The starting design is a 116-residue nanobody that sits against a mostly helical surface of its target, a bacterial HTH cro/C1-type domain-containing protein.

Target sequence: MKYKTLSQVHTEAMNDHEYSAAFEAEEASELLRETLATWRKDAGLTSAQVAERMGIKAPTISRMEKNASRMSIQTLVRYARACGVNFKIQQV

Starting design: QLQLVESGGGLVQAGGSMRLSCAASGSIRPFIMGWHRQAPGKQRELVAAIRRTFTYYDDSVKGRFTISRDNTKNTVYLQMNSLKVEDTAVYYCARENVLIEGATYWGQGTQVTVSS

This is the structural model for those sequences.
Amino acid sequence: MKYKTLSQVHTEAMNDHEYSAAFEAEEASELLRETLATWRKDAGLTSAQVAERMGIKAPTISRMEKNASRMSIQTLVRYARACGVNFKIQQV
Amino acid sequence: QLQLVESGGGLVQAGGSMRLSCAASGSIRPFIMGWHRQAPGKQRELVAAIRRTFTYYDDSVKGRFTISRDNTKNTVYLQMNSLKVEDTAVYYCARENVLIEGATYWGQGTQVTVSS
């Protein structure tokens, strides 16, 4: 039997209704929020600098980061590019 | 940048107990956290994982090791009981964002040596 990765452990745990319901209800959104913040911080950027690159106001960026799951895909791509990030969506 | 710092390793006699800690400089709450180990000449292997109340253990440590976490301290623990010489390894803490392939942060590791 091959040893498991953390991603494999998560994928198997998603077969459990209680685990998946909690993940879908709030935890995926928390991970996305952390992802956006990480992209910005790794790029060495303030919220104001990202806002400038996107042509929007800085308070809007802070709200977008906190409410990441409500962001359109188009806006997410623009945010990522402002942080120097290219991402892809991958089925697992 | 996120830092993971393991502590609690050292020398222990077989049959003994040891508790490892992994302190994160940021939130661990939404992430899956793991303890991995690497013995000399072997591949790094997942020993235990935790997310919320869900836990996973490798068969080689099941019943002997317990993973736990304290979200208010951003710390993950590994309680190791009934230690065996085969448990000798460098133990690494990991935090992974399951939404992002390859988004795993690793600690520097802490040595655990079990003597007979």

Residues are numbered sequentially along each chain, not by an antibody scheme. All structures and binding outcomes here are computed, and only experiments could confirm them.

In CDR1, the binder's Arg29 forms a salt bridge with target Glu30, while binder Pro30 and Phe31 cover target Leu31. In CDR2, Arg51 and Arg52 both pair with target Glu27. CDR3 reaches from target Ser7 to Thr35 and Gln90, and framework residues help cover target Leu6. This design is the first baseline, and it is replaced only when a mutant is predicted to beat it.

Following R51Y+E101D, the target is predicted to be bound worse than by the baseline. Binder Arg51 pairs with target Glu27 and hydrogen-bonds to Tyr19, while binder Glu101 hydrogen-bonds to target Gln90. Tyrosine brings a rigid, uncharged ring and aspartate has a shorter reach, but the mutant cannot be placed reliably, and either change could be responsible.

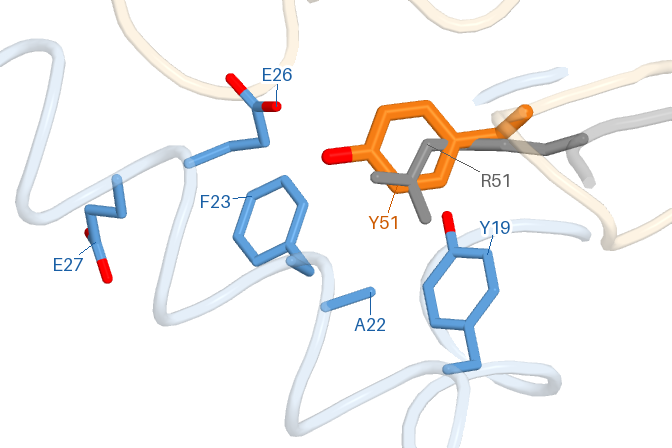
R51Y, with the old side chain in gray, the new one in orange, and target residues including Tyr19, Phe23 and Glu27 in blue. The close-ups each come from a single predicted structure, whose polar contacts are dashed; the text goes by what most predictions agree on, which may be fewer bonds.

V98N appears detrimental to predicted binding. Val98, in CDR3, rests against the rings of target His10 and Phe23. The new contacts are uncertain, but asparagine is similar in size and much more polar, so the cost may lie in burying an amide without partners.

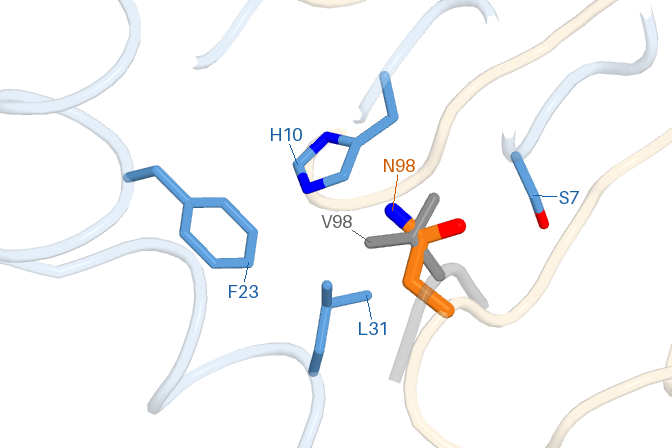
V98N laid onto the baseline pose, near target His10, Phe23 and Leu31.

Against the baseline, N97E+L99V likely loses on modelled binding. Binder Asn97 hydrogen-bonds to target Thr35, and binder Leu99 lies against target Leu31 and Leu32. No dependable pose emerges. A charge beside this oily patch could hurt, as could a shorter side chain covering it.

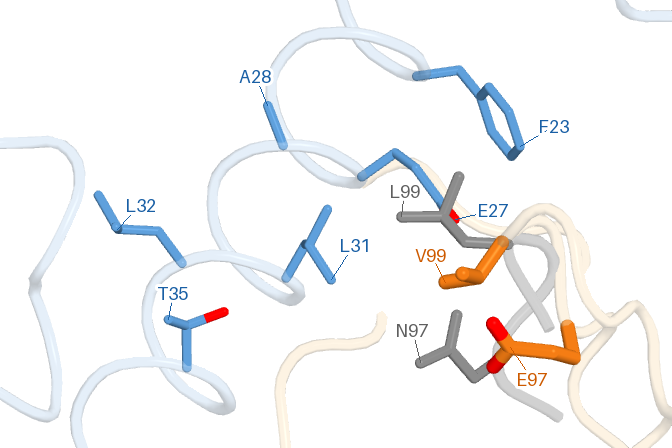
N97E+L99V beside target Phe23, Leu31, Leu32 and Thr35.

For R29N, the computed call is no real difference. The CDR1 salt bridge to target Glu30 gives way to a glancing contact, and binder Arg51 and Asn97 lose their packing on target Tyr19 and Leu31, respectively. This single bridge seems to contribute little, perhaps because water competes for both charges. The baseline stays.

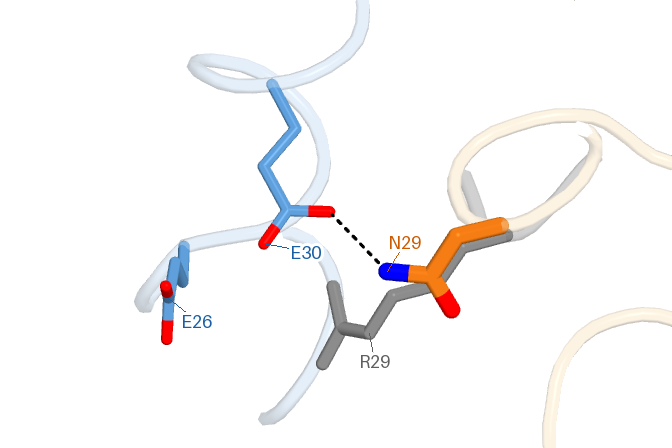
R29N beside target Glu26 and Glu30.

With Y56F+N97L, the target is expected to be held less well than by the baseline. Tyr56, in CDR2, contacts target Lys4 and Val9, and phenylalanine keeps its ring but drops the hydroxyl. Leucine at binder position 97 has no side-chain group to hydrogen-bond with target Thr35. That is a plausible cost, though the pose is unresolved and the two effects cannot be separated.

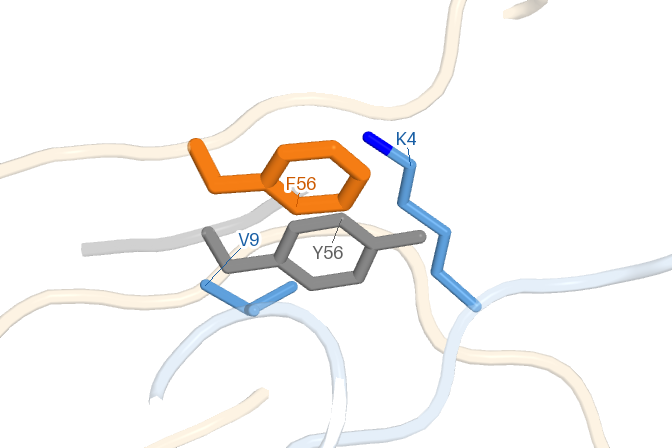
Y56F beside target Lys4 and Val9.

P30Y+F31K+I32K looks harmful to modelled binding. The original CDR1 residues cover target Leu31, Leu6 and Val9 and also touch Glu30 and Glu34. Although those acids might welcome lysine, two charges over the hydrophobic residues could be costly, and losing proline may loosen the loop. There is no trustworthy structure to decide the matter.

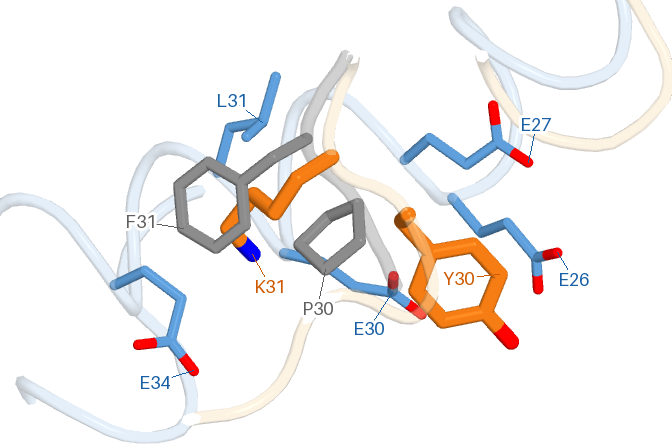
P30Y+F31K laid onto the baseline pose, near target Glu30, Leu31 and Glu34.

Compared with the baseline, G34I+A94R+L99N is predicted to lose. Binder Gly34 and Ala94 only graze target Leu6, and there may be no room for their larger replacements. Asparagine also makes binder position 99 polar where it faces target Leu31 and Leu32. Both explanations are tentative, since the mutant's placement is unclear.

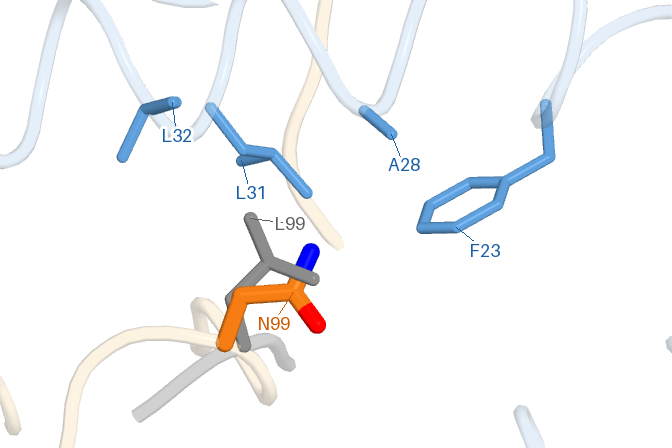
L99N laid onto the baseline pose, near target Phe23, Leu31 and Leu32.

For N97Y+V98Q, the prediction is weaker binding. These CDR3 mutations remove the amide that bonds to target Thr35 and the compact hydrophobic group against target His10 and Phe23. Where the replacements settle is unknown, but both are larger, and glutamine may be too polar for its site.

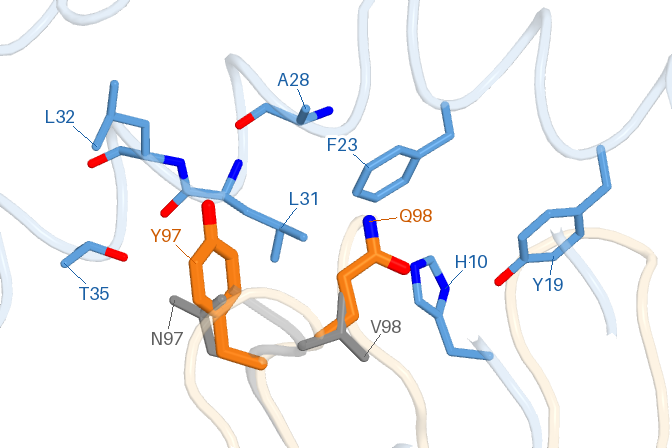
N97Y+V98Q laid onto the baseline pose, near target His10, Phe23, Leu31 and Thr35.

After R51K+I100S, the target is predicted to be bound less tightly than by the baseline. Lysine keeps the charge facing target Glu27 but lacks arginine's flat guanidinium group, and serine removes most of the CDR3 side chain resting on target Thr35. Without a firm pose, the lesson is only that conserving the charge does not suffice for this pair.

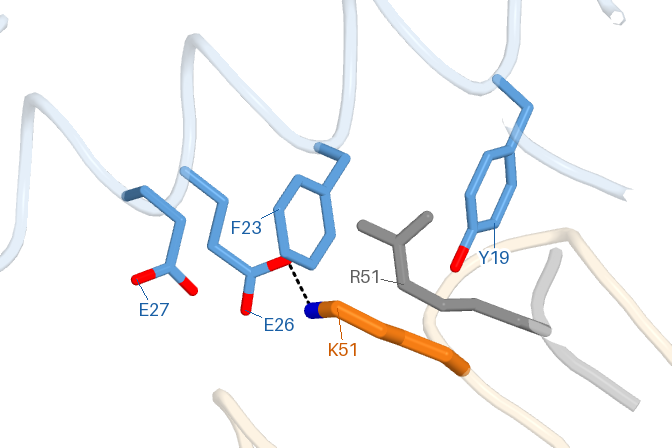
R51K beside target Tyr19, Phe23, Glu26 and Glu27.

R29A+I100V appears beneficial to predicted binding. Binder Ala29 gives up the bridge to target Glu30 and makes no lasting contact, while binder Val100 rests on target Thr35 just as isoleucine does. The contacts do not explain the gain, and neither mutation can take sole credit. Both enter the baseline.

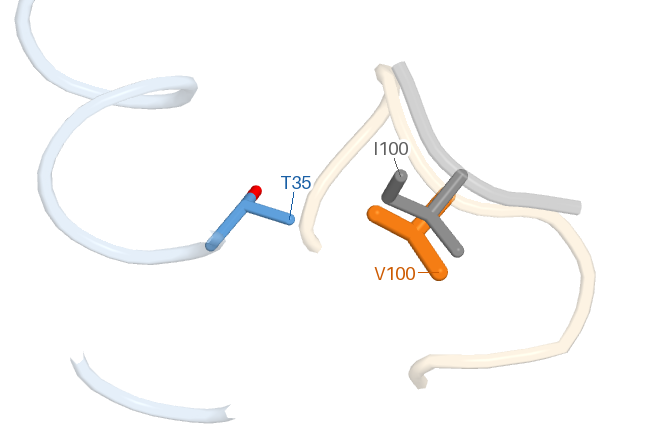
I100V beside target Thr35.

Against this new baseline, G34P+A49D+R51Y likely loses heavily on computed binding. Binder Gly34 and Ala49 lie at the edge of contact with target Leu6, and binder Arg51 lies against target Tyr19, Phe23 and Glu27. The mutant has no clear pose. Proline could distort the backbone, aspartate could bury a charge, and tyrosine could crowd the target's rings.

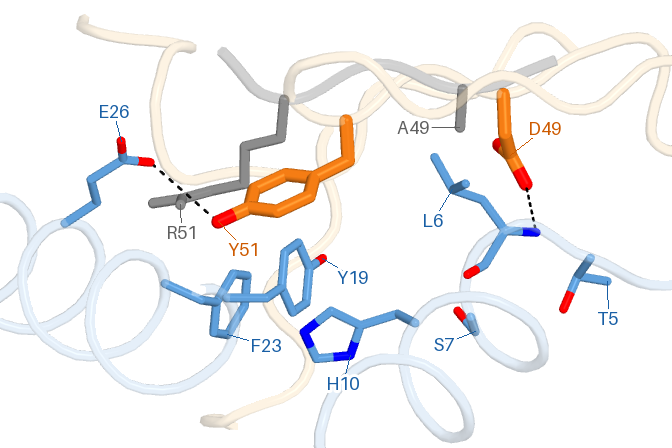
A49D+R51Y near target Leu6, His10, Tyr19 and Phe23.

For F54I, the modelled verdict is worse binding. Phe54, in CDR2, spreads across target Val9, Ala13 and Tyr19. Isoleucine's contacts are undetermined, but it too is hydrophobic, which suggests that the ring's breadth or flat shape matters here.

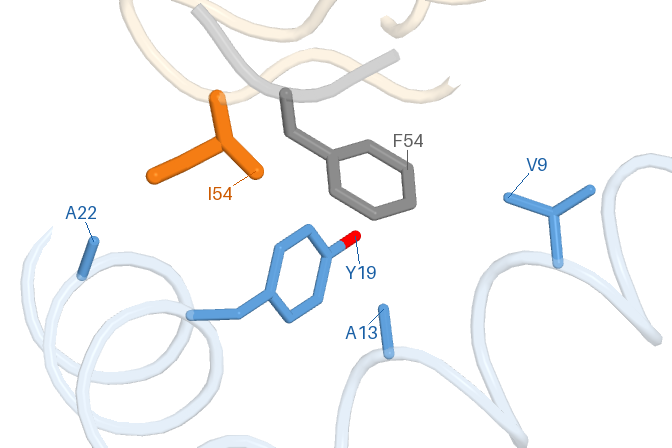
F54I beside target Val9, Ala13, Tyr19 and Ala22.

Following P30V+F54L, the target is expected to be bound far worse than by the baseline. The CDR2 ring is lost again, now along with the CDR1 proline that lies on target Glu30 and Leu31. Reduced packing and a more flexible loop might compound each other, though no reliable structure shows this.

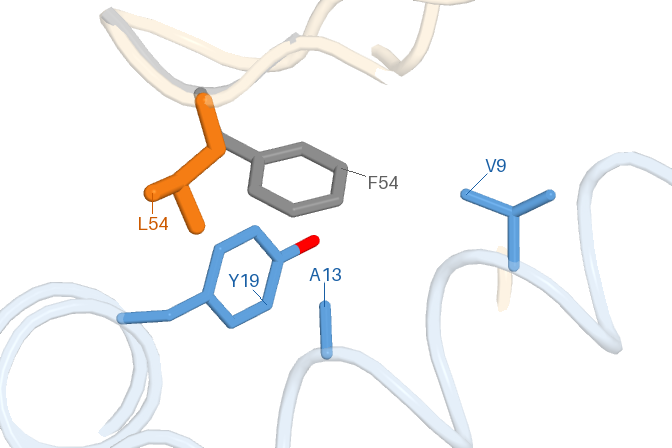
F54L laid onto the baseline pose, near target Val9, Ala13 and Tyr19.

R51V appears to help computed binding. Valine keeps contact with target Tyr19 but gives up Phe23 and the salt bridge to Glu27. Its neighbours adjust: binder Ala49 now meets target Val9, and binder Arg52 shifts its packing from target Glu27 to Tyr19 and Ala22. Meanwhile binder Phe54 leaves target Tyr19, and binder Glu96 loses a hydrogen bond to the backbone of target Ser7. A smaller residue may let CDR2 settle into a fit worth more than these losses. Val51 joins the baseline.

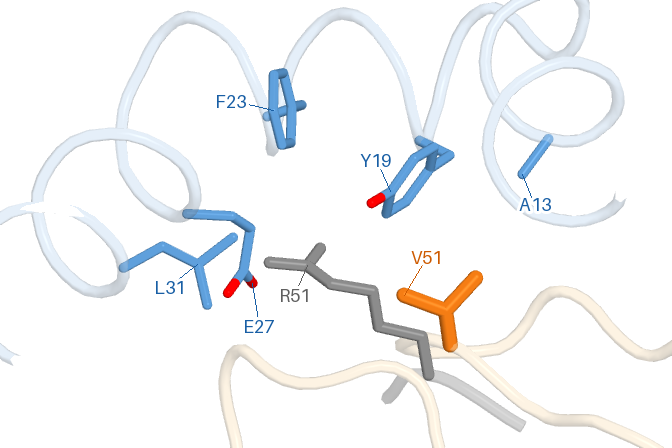
R51V near target Ala13, Tyr19, Phe23 and Glu27.

Against the baseline, F31Y+V98P likely ties on predicted binding. Binder Tyr31 keeps the ring's contacts and adds a hydrogen bond to target Glu34. Binder Pro98 keeps target His10 and trades Phe23 for Leu31. Binder Ile32 gains target His10 and the bond to the target's Ser7 backbone returns, but binder Asn97 loses its packing and backbone hydrogen bond with target Leu31. Gains and losses may cancel, and the baseline is unchanged.

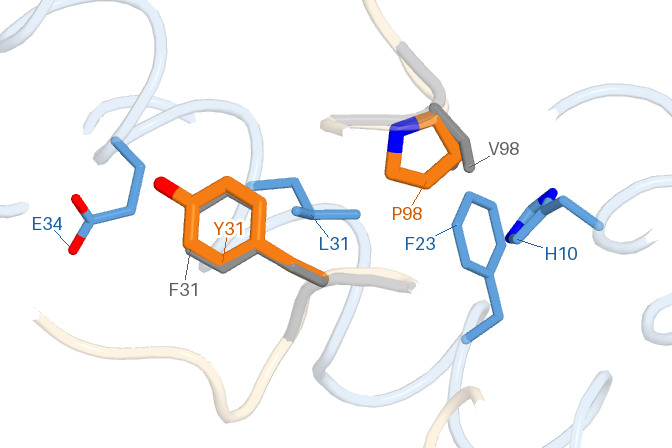
F31Y+V98P beside target His10, Phe23, Leu31 and Glu34.

For A29K+F31Y+V98P, the computed call is better binding. Binder Tyr31 and Pro98 behave as in the previous mutant, so the comparison points to Lys29, at least in their company. Where alanine only brushes target Glu27, lysine forms salt bridges with target Glu26, Glu27 and Glu30. Engaging the whole acidic cluster may be what the original arginine lacks. Binder Leu99 also gains target Phe23, and all three mutations are carried forward.

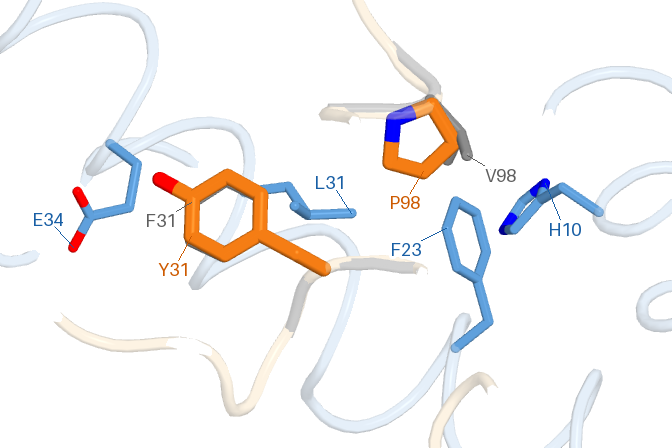
F31Y+V98P in the mutant that also carries A29K, with target His10, Phe23, Leu31 and Glu34.

With K29S+I32L+P98V, the target is predicted to be held far more weakly than by the baseline. Binder Ser29 forfeits the salt bridges, and binder Leu32 keeps target Leu6 and Val9 but loses His10. Binder Val98 returns from target Leu31 to Phe23, which binder Leu99 no longer reaches, while binder Asn97 regains target Leu31. The lost charge probably matters, but altered packing may share the blame.

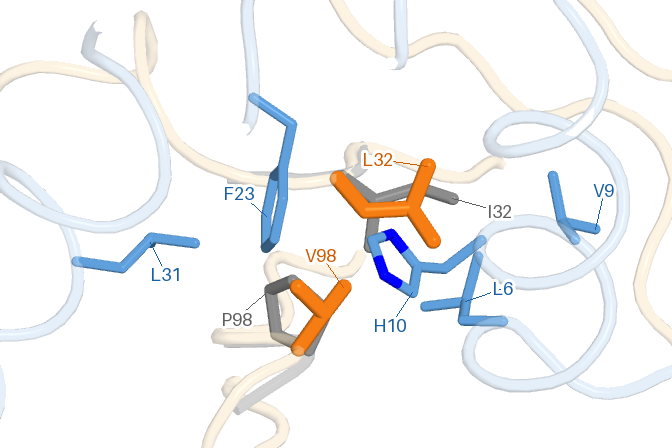
I32L+P98V beside target Leu6, Val9, His10, Phe23 and Leu31.

G34Q+V51W+Y56W appears severely detrimental to modelled binding. Each mutation adds bulk to the binder: at position 34 near target Leu6, at 51 against target Tyr19, and at 56 against target Lys4 and Val9. Overcrowding is a reasonable inference, although the mutant cannot be positioned with any assurance.

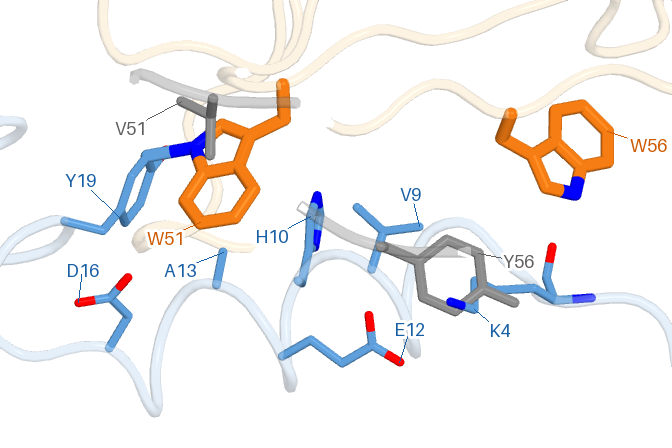
V51W+Y56W near target Lys4, Val9, Ala13 and Tyr19.

Against the baseline, I32V+E101V likely wins on predicted binding. Binder Val32 keeps target Leu6 and His10 while letting go of Val9, and binder position 101 only skims target Gln90 before and after. These contacts offer no clear explanation. Trimming CDR1 could ease the fit, or removing a negative charge could suit this acid-rich surface. Both mutations are kept.

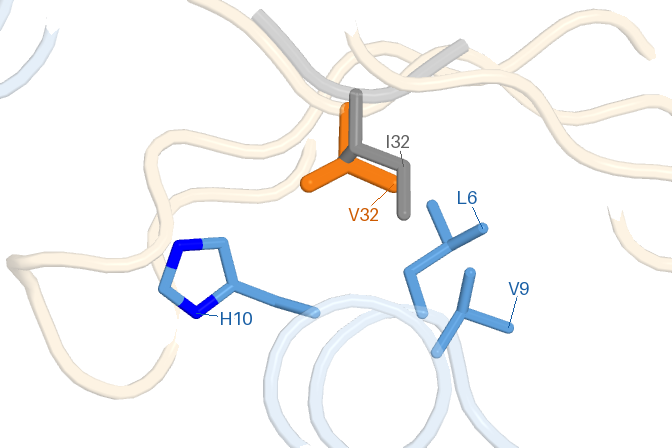
I32V beside target Leu6, Val9 and His10.

That mutant is the best of the series and is predicted to bind far better than the starting design, from which it differs by R29K+F31Y+I32V+R51V+V98P+I100V+E101V. Its interface is modelled with confidence.

Final design: QLQLVESGGGLVQAGGSMRLSCAASGSIKPYVMGWHRQAPGKQRELVAAIVRTFTYYDDSVKGRFTISRDNTKNTVYLQMNSLKVEDTAVYYCARENPLVVGATYWGQGTQVTVSS

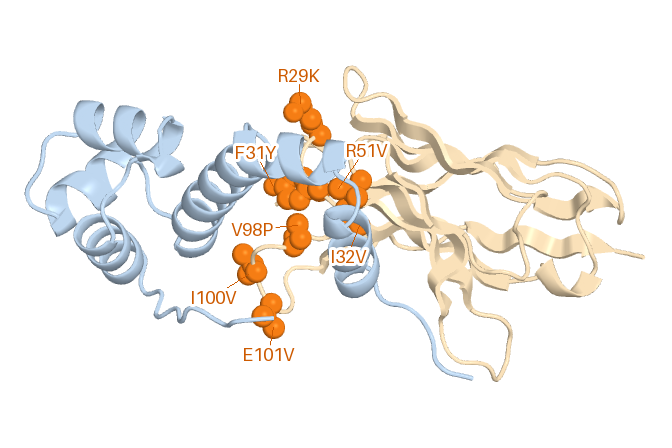
The final complex, with the target in pale blue, the binder in pale orange and the side chains that differ from the start as orange spheres.

The predictions favor a binder that covers two hydrophobic areas with closely fitted side chains. Around target Leu6, Val9 and Tyr19, that means compact residues at binder positions 32, 49 and 51 and aromatic rings at 54 and 56, supported by framework His36 and Leu46. Around target Phe23, Leu31 and Leu32, it means the binder's Pro30, Tyr31, Pro98 and Leu99, with Val100 alongside on target Thr35.

They also favor positive charge at binder positions 29 and 52, facing the target's cluster of Glu26, Glu27 and Glu30. Hydrogen bonds from binder Tyr31, Glu96 and Asn97 to target Glu34, Ser7 and Thr35, respectively, complete the fit. A salt bridge is not automatically worth keeping, since valine outranks arginine at position 51.

The clearest things to avoid in the binder, each tested alone, are a polar amide at 98 and an aliphatic replacement for the ring at 54. With less certainty, because the mutations come in combinations, the predictions also discourage enlarging Gly34, placing big rings at 51, replacing Pro30 or Asn97, shortening Leu99, and setting charges against the target's hydrophobic patches.